Q: The starting design is a nanobody against NifW, the nitrogenase-stabilizing/protective protein of an unclassified Agarivorans.

The target sequence is: MLVHAIEDPKLQQQIANLSSAESFLEFFKVSYQPNLLQVKRVVYLRLLGQVLSEQQCSNFNEFKAAVAKAYCLLEKGVVLAHAAPACKTCSGC

The nanobody sequence is: QVQLVESGGGLVQAGGSLRLSCAASRSSFRIGGMGWYRQAPGKQRELVADIYSPVLILYADSVKGRFTIARDNAKNTAYLQMNSLKPEDTAVYYCNAYIPSNPDEDLWGQGTQVTVSS

Folding the sequences together gives this model.
Amino acid sequence: MLVHAIEDPKLQQQIANLSSAESFLEFFKVSYQPNLLQVKRVVYLRLLGQVLSEQQCSNFNEFKAAVAKAYCLLEKGVVLAHAAPACKTCSGC
Amino acid sequence: QVQLVESGGGLVQAGGSLRLSCAASRSSFRIGGMGWYRQAPGKQRELVADIYSPVLILYADSVKGRFTIARDNAKNTAYLQMNSLKPEDTAVYYCNAYIPSNPDEDLWGQGTQVTVSS
Repeated sequence: MLVHAIEDPKLQQQIANLSSAESFLEFFKVSYQPNLLQVKRVVYLRLLGQVLSEQQCSNFNEFKAAVAKAYCLLEKGVVLAHAAPACKTCSGC
Repeated sequence: QVQLVESGGGLVQAGGSLRLSCAASRSSFRIGGMGWYRQAPGKQRELVADIYSPVLILYADSVKGRFTIARDNAKNTAYLQMNSLKPEDTAVYYCNAYIPSNPDEDLWGQGTQVTVSS
């Protein structure tokens, strides 16, 4: 089931064509360390999936914020815990 | 205890199609992501496809455009539609699932054999 709240059908198609952690970061213009991402790609994708499940992103800027938040969590070494929608003290992201 | 049950493997001619299914037999826990990996004899297990959310779906380059992963969250079931199969796709295919409450422990199916003859 696709996210039903995306405002722009072109954005929805563009996101559907992204095929890697790197392509998500690059498309949304979020800087990242390539060597870190290569080693922790699955961890990043799981963090991004969790952030997206907590937010209803509908436009480019909201998606960019989610992609950036997931990367910030990756850099801080945050291990995603069950139902962690509000870990305010552990993220600073 | 959550178990993953795979089905849909088998023998098929090159150019043919198969659809794999993977269901979580019991799901008192939230399943965060599901995916498919494969392992050919003498090779390391490699990612085929992962679905992390409706907008976050990833494929290995070797299968992109030929394979499609989908998920039915109500049934905790992932599907892998494999089209235009090649002999190089021959492998044991394993279902994988991630439980966010247990981030260091993935669930794995027993594997299902896919054999593509030329």

How does it sit?

A: Its CDR2 loop lies against a helical surface, with Y52, L56 and L58 gathered around target L45. In CDR3, Y98 rests against target R46 and D106 forms a salt bridge with it. Numbering runs sequentially along each chain, without an antibody scheme. All structures and effects of substitutions here are computed predictions, not measurements.

Q: Each candidate modifies the parent, the best nanobody so far. What does Y52Q+P54S+Y98V+P100I do?

A: In CDR2, Y52 contacts target L45 and R46, and P54 target L2. In CDR3, Y98 meets target R46, while P100 grazes target Q50 and L80 to H82. Predicted binding is much weaker, with no reliable placement. Losing both rings around R46 may matter, but no substitution is isolated.

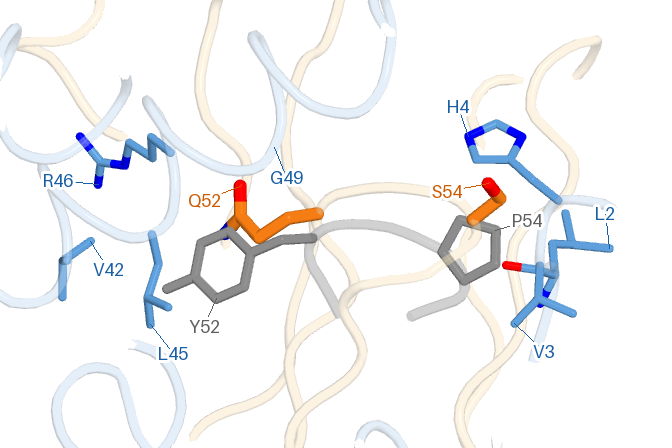
Y52Q and P54S near target L2, L45 and R46, with old side chains gray, new ones orange and target residues blue. The close-ups each come from a single predicted structure, whose polar contacts are dashed; the description keeps to bonds found in a majority of the models.

Q: What about V55A?

A: V55, in CDR2, lightly touches a hydrophobic target patch including I6, I15, L52 and F63. The candidate comes out behind in the prediction, and its pose is uncertain. Alanine may be too short to reach that patch in this arrangement.

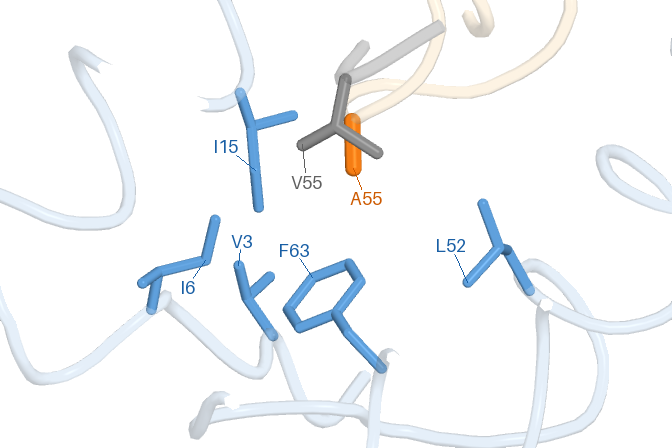
V55A beside target I6, I15, L52 and F63.

Q: And S53Q?

A: This CDR2 serine only brushes target L52. Glutamine is predicted to impair binding severely, leaving no dependable pose. The site probably lacks room for a longer side chain.

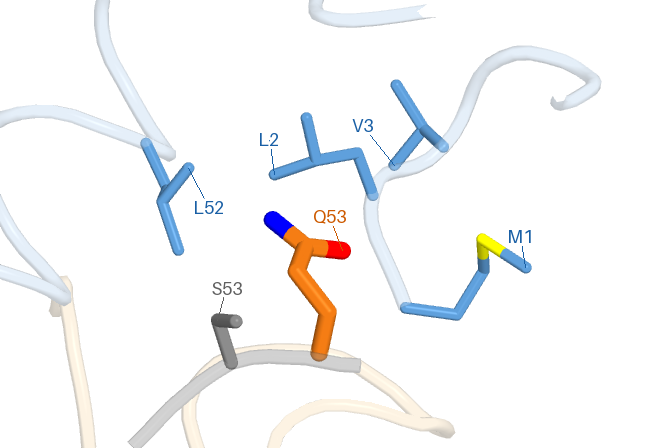
Binder S53Q near target M1, L2, V3 and L52.

Q: How does Y52H fare?

A: The tyrosine lies against target L45 and R46. With histidine, predicted binding is weaker and the placement unclear. A smaller, more polar ring may cover the leucine and the arginine's carbon chain less well.

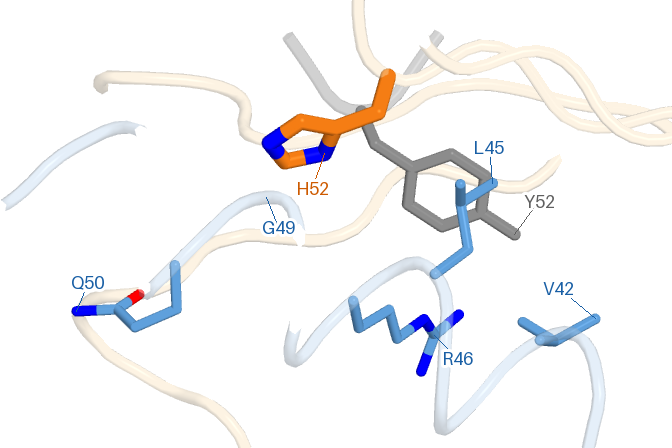
Y52H beside target V42, L45 and R46.

Q: What happens with L56I+L58K?

A: Both sit in CDR2, L56 among target F24, L45, L48 and L52, and L58 against target S19, S20 and L45. The pair comes out far behind in the prediction, without a settled pose. Altered branching, a charge beside a nonpolar surface, or both could be responsible.

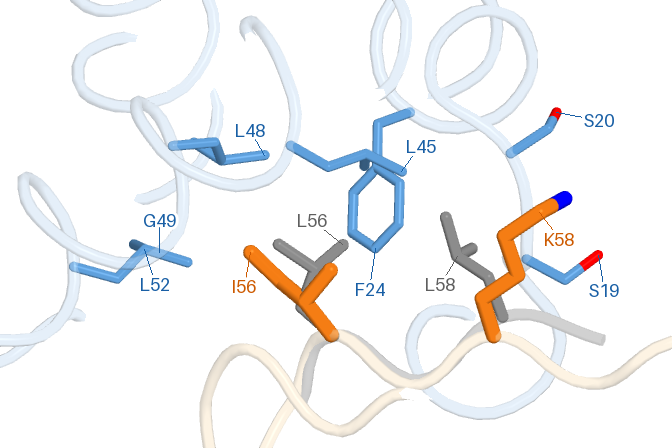
L56I and L58K near target S19, F24, L45 and L48.

Q: And Y52N+L56A+N96S+P103T?

A: Y52 and L56 cover the area around target L45. In CDR3, N96 grazes target R46 and P103 rests on target V79. Predicted binding is far weaker, and no trustworthy pose emerges. Shrinking two large CDR2 side chains is a plausible cause, though the effects are mixed together.

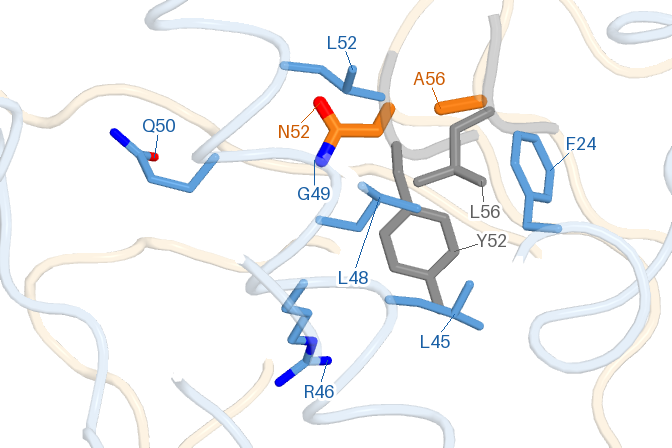
Y52N and L56A, laid onto the parent's pose, near target F24, L45 and R46.

Q: What does N96S do alone?

A: The asparagine has only that marginal contact with target R46. Serine is predicted to improve binding, so this becomes the parent. S96 makes no steady contact, but binder V55 now meets target H4, and binder N73 target M1. The benefit seems indirect, since local contacts don't explain it.

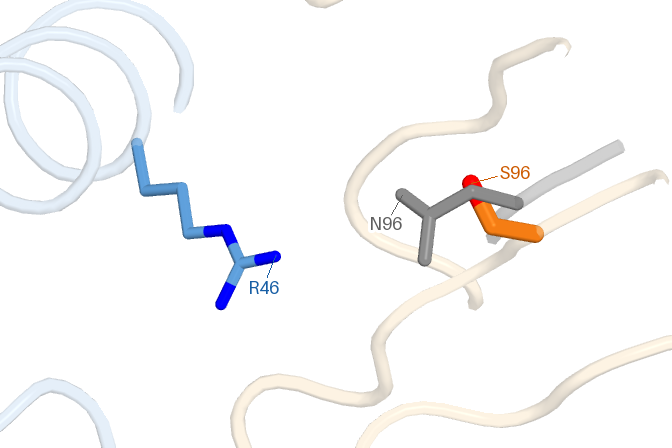
N96S near target R46.

Q: What about Y52F+V55A+P100S+D106S?

A: Y52 contacts target L45 and R46, and V55 target H4. P100 shares a backbone hydrogen bond with target A81, and D106 pairs with target R46. Predicted binding is much stronger, and all four carry forward.

The pose shifts. F52 keeps the tyrosine's partners, A55 sits against target L52 and S53, S100 brushes target Q50, and S106 hydrogen-bonds to target R46. Binder S53 gains hydrogen bonds to target S53 and the backbone of target G49, while some contacts with target M1 and S19 disappear. Smaller side chains may let CDR2 settle against the helix. Since V55A alone was unfavorable, context appears to matter.

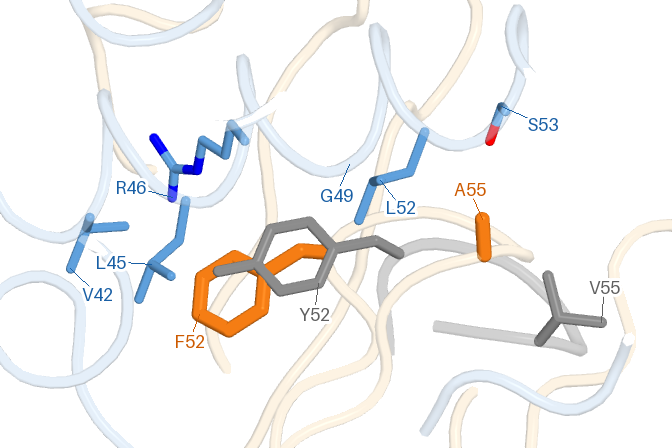
V55A and Y52F near target L45, R46, L52 and S53, with the old binder laid onto the new pose.

Q: How does F52Y+S100P+D104E+S106D compare?

A: F52 and S106 engage target R46, S100 skims target Q50, and D104, in CDR3, forms a salt bridge with target K40. This candidate falls far behind in the prediction and cannot be placed with confidence. The three reversions may undermine the shifted pose, although the longer acid at 104 could contribute.

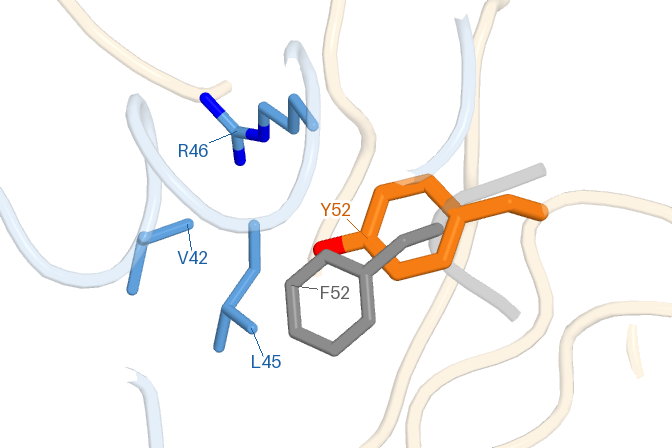
F52Y, laid onto the parent's pose, beside target V42, L45 and R46.

Q: And F29S+S96N?

A: Neither F29, in CDR1, nor S96 touches the target consistently. The pair comes out ahead in the prediction and becomes the parent. S29 still has no steady contact, while N96 hydrogen-bonds to target R46. Serine was preferred at 96 earlier, so the shifted pose may have brought asparagine within bonding reach. F29S could also contribute.

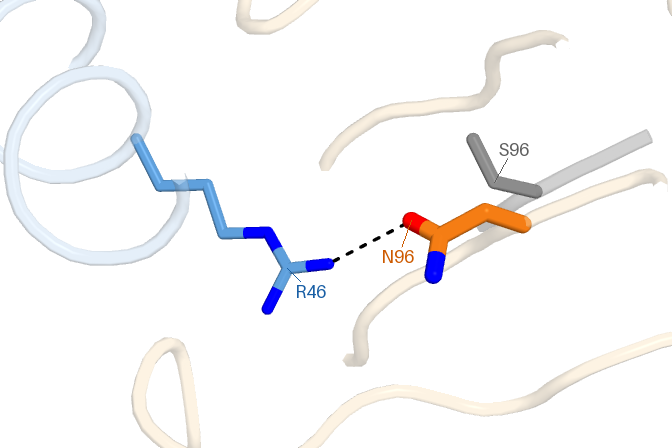
S96N near target R46.

Q: What does S53D do?

A: Binder S53 now nestles against target G49, hydrogen-bonding to its backbone and to target S53. Aspartate is predicted to impair binding greatly. It makes only glancing contacts there, and binder L56 loses target L45 and G49, though contacts appear with target V3 and V79. Aspartate is larger and cannot donate a hydrogen bond as serine does, which probably spoils this close fit.

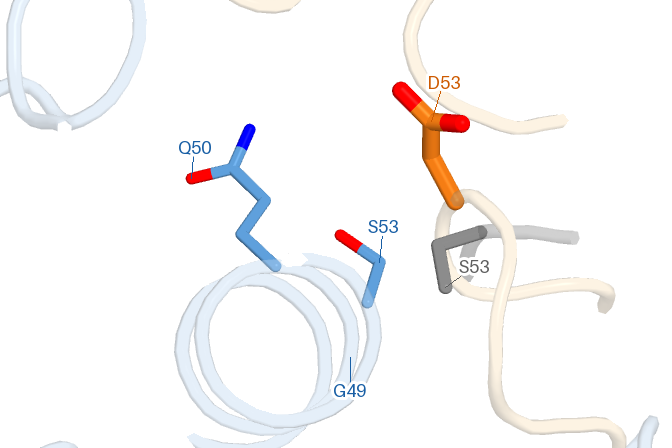
Binder S53D beside target G49, Q50 and S53.

Q: What about F52Y+A55V+S100P+S106D?

A: F52 and S106 meet target R46, A55 touches target L52 and S53, and the S100 backbone now hydrogen-bonds to target Q50. With these starting residues restored, predicted binding is much weaker. The pose moves, and P100 and D106 recover their bonds to target A81 and R46, but binder S53 loses its hydrogen bonds. The seating of CDR2 seems to be worth more than the salt bridge.

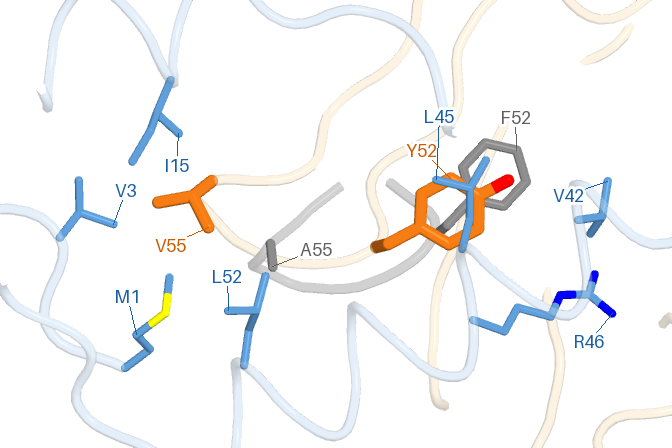
A55V and F52Y near target I15, L45, R46 and L52, with the old binder laid onto the new pose.

Q: And Y98I+D104Q?

A: Y98 leans on target R46, while D104 now only grazes target V43 and R46. The candidate lands far behind in the prediction. In a shifted pose, I98 contacts target R46, G49 and Q50, and Q104 makes only faint contacts. Binder F52 slides from target L45 and R46 to G49 and L52, and binder S53 loses its bond to target G49. The ring at 98 may help hold the alignment, though it isn't changed alone.

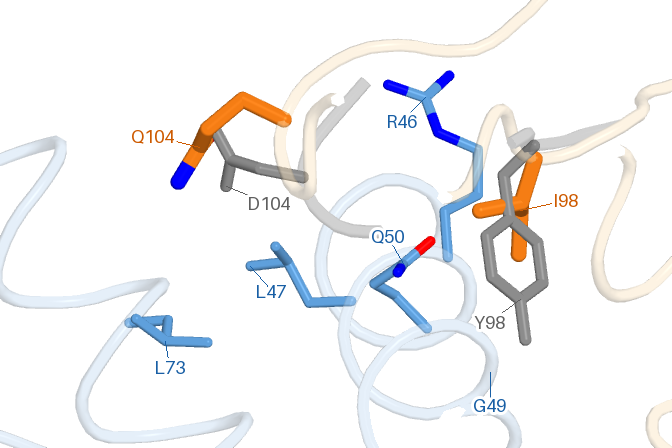
Y98I and D104Q near target R46, L47 and Q50, with the old binder laid onto the new pose.

Q: How does A55L+S100T fare?

A: A55 rests on target L52 and S53, and the S100 backbone bonds to target Q50. Predicted binding is weaker. T100 keeps that bond and L55 reaches target V3, H4 and S53, but the hydrogen bond between binder S53 and target S53 is lost. Leucine's bulk may nudge the loop aside.

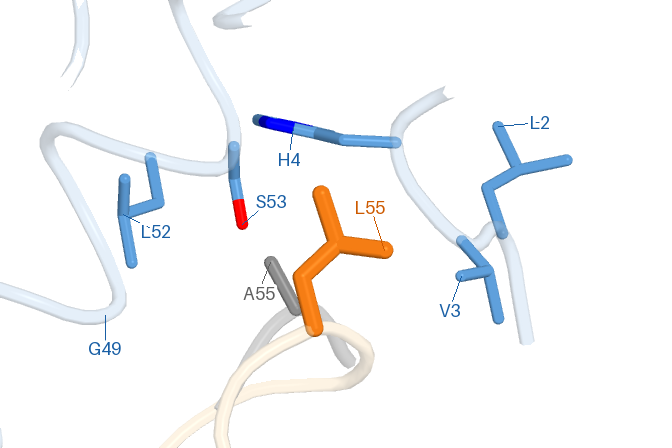
A55L near target V3, H4, L52 and S53.

Q: What does F52Y do by itself?

A: The phenylalanine covers target L45 and R46. Adding a hydroxyl is predicted to impair binding. The ring keeps both partners, but in the binder's framework Y37 loses target V42 and D61 loses its hydrogen bond to target S19. Accommodating the hydroxyl may displace the framework a little.

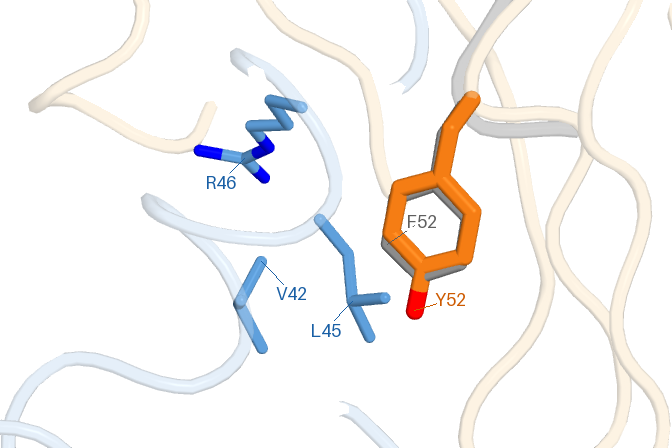
F52Y beside target V42, L45 and R46.

Q: And A55L by itself?

A: Alanine fits against target L52 and S53. Leucine comes out behind in the prediction, keeping only the L52 contact. It is therefore unfavorable even without S100T, probably because this pose leaves little space at 55.

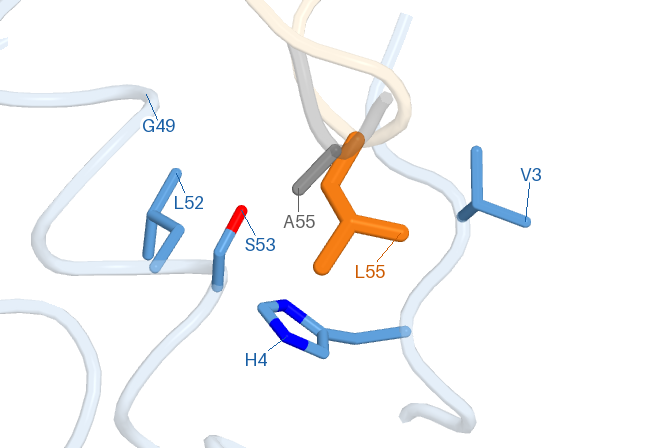
A55L beside target G49, L52 and S53.

Q: What happens with P103L+S106K?

A: P103 lies against target R46 and L47, and both its backbone and S106 hydrogen-bond to R46. Predicted binding is far weaker, with no reliable pose. Lysine may repel the arginine, and removing proline may loosen CDR3.

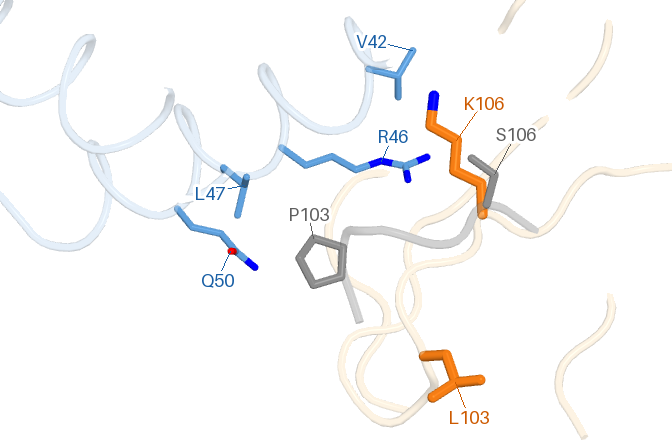
P103L and S106K, laid onto the parent's pose, near target R46 and L47.

Q: And Y98F+S106R?

A: Y98 presses against target R46, and S106 hydrogen-bonds to it. The pair is predicted to impair binding sharply, and the placement is uncertain. A bulky positive residue beside R46 is again a likely cause, though the lost tyrosine hydroxyl could matter too.

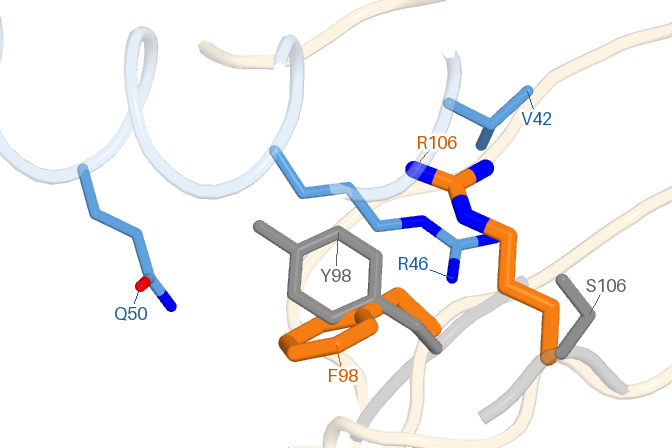
Y98F and S106R, laid onto the parent's pose, near target V42, R46 and Q50.

Q: Which design is best overall?

A: It carries F29S+Y52F+V55A+P100S+D106S, with position 96 back at asparagine. Its predicted binding is much stronger than the starting design's, and its interface is modelled with confidence.

Its sequence is: QVQLVESGGGLVQAGGSLRLSCAASRSSSRIGGMGWYRQAPGKQRELVADIFSPALILYADSVKGRFTIARDNAKNTAYLQMNSLKPEDTAVYYCNAYISSNPDESLWGQGTQVTVSS

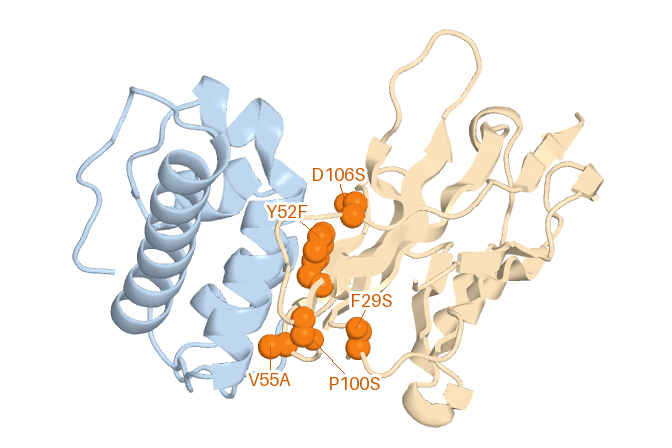
The final complex, with the target pale blue, the binder pale orange and side chains that differ from the start as orange spheres.

Q: What does this target want from a binder?

A: The predictions favor a CDR2 that fits closely against the target's helical face. That means phenylalanine at 52 over target L45 and R46, and leucines at 56 and 58 against target F24 and L45. Near target G49, L52 and S53, they favor small residues: a hydrogen-bonding serine at binder 53 and, in the final pose, alanine at 55.

They also favor a CDR3 that surrounds target R46, with Y98 and P103 lying against it and hydrogen bonds from N96, S106 and the backbones of P103 and E105. A salt bridge to it appears unnecessary.

The predictions argue against glutamine or aspartate at binder 53, leucine at 55, and more polar rings at 52. Less certainly, because these substitutions come only in combinations, they discourage losing the ring at 98, replacing L56 or L58, and placing a positive charge at 106.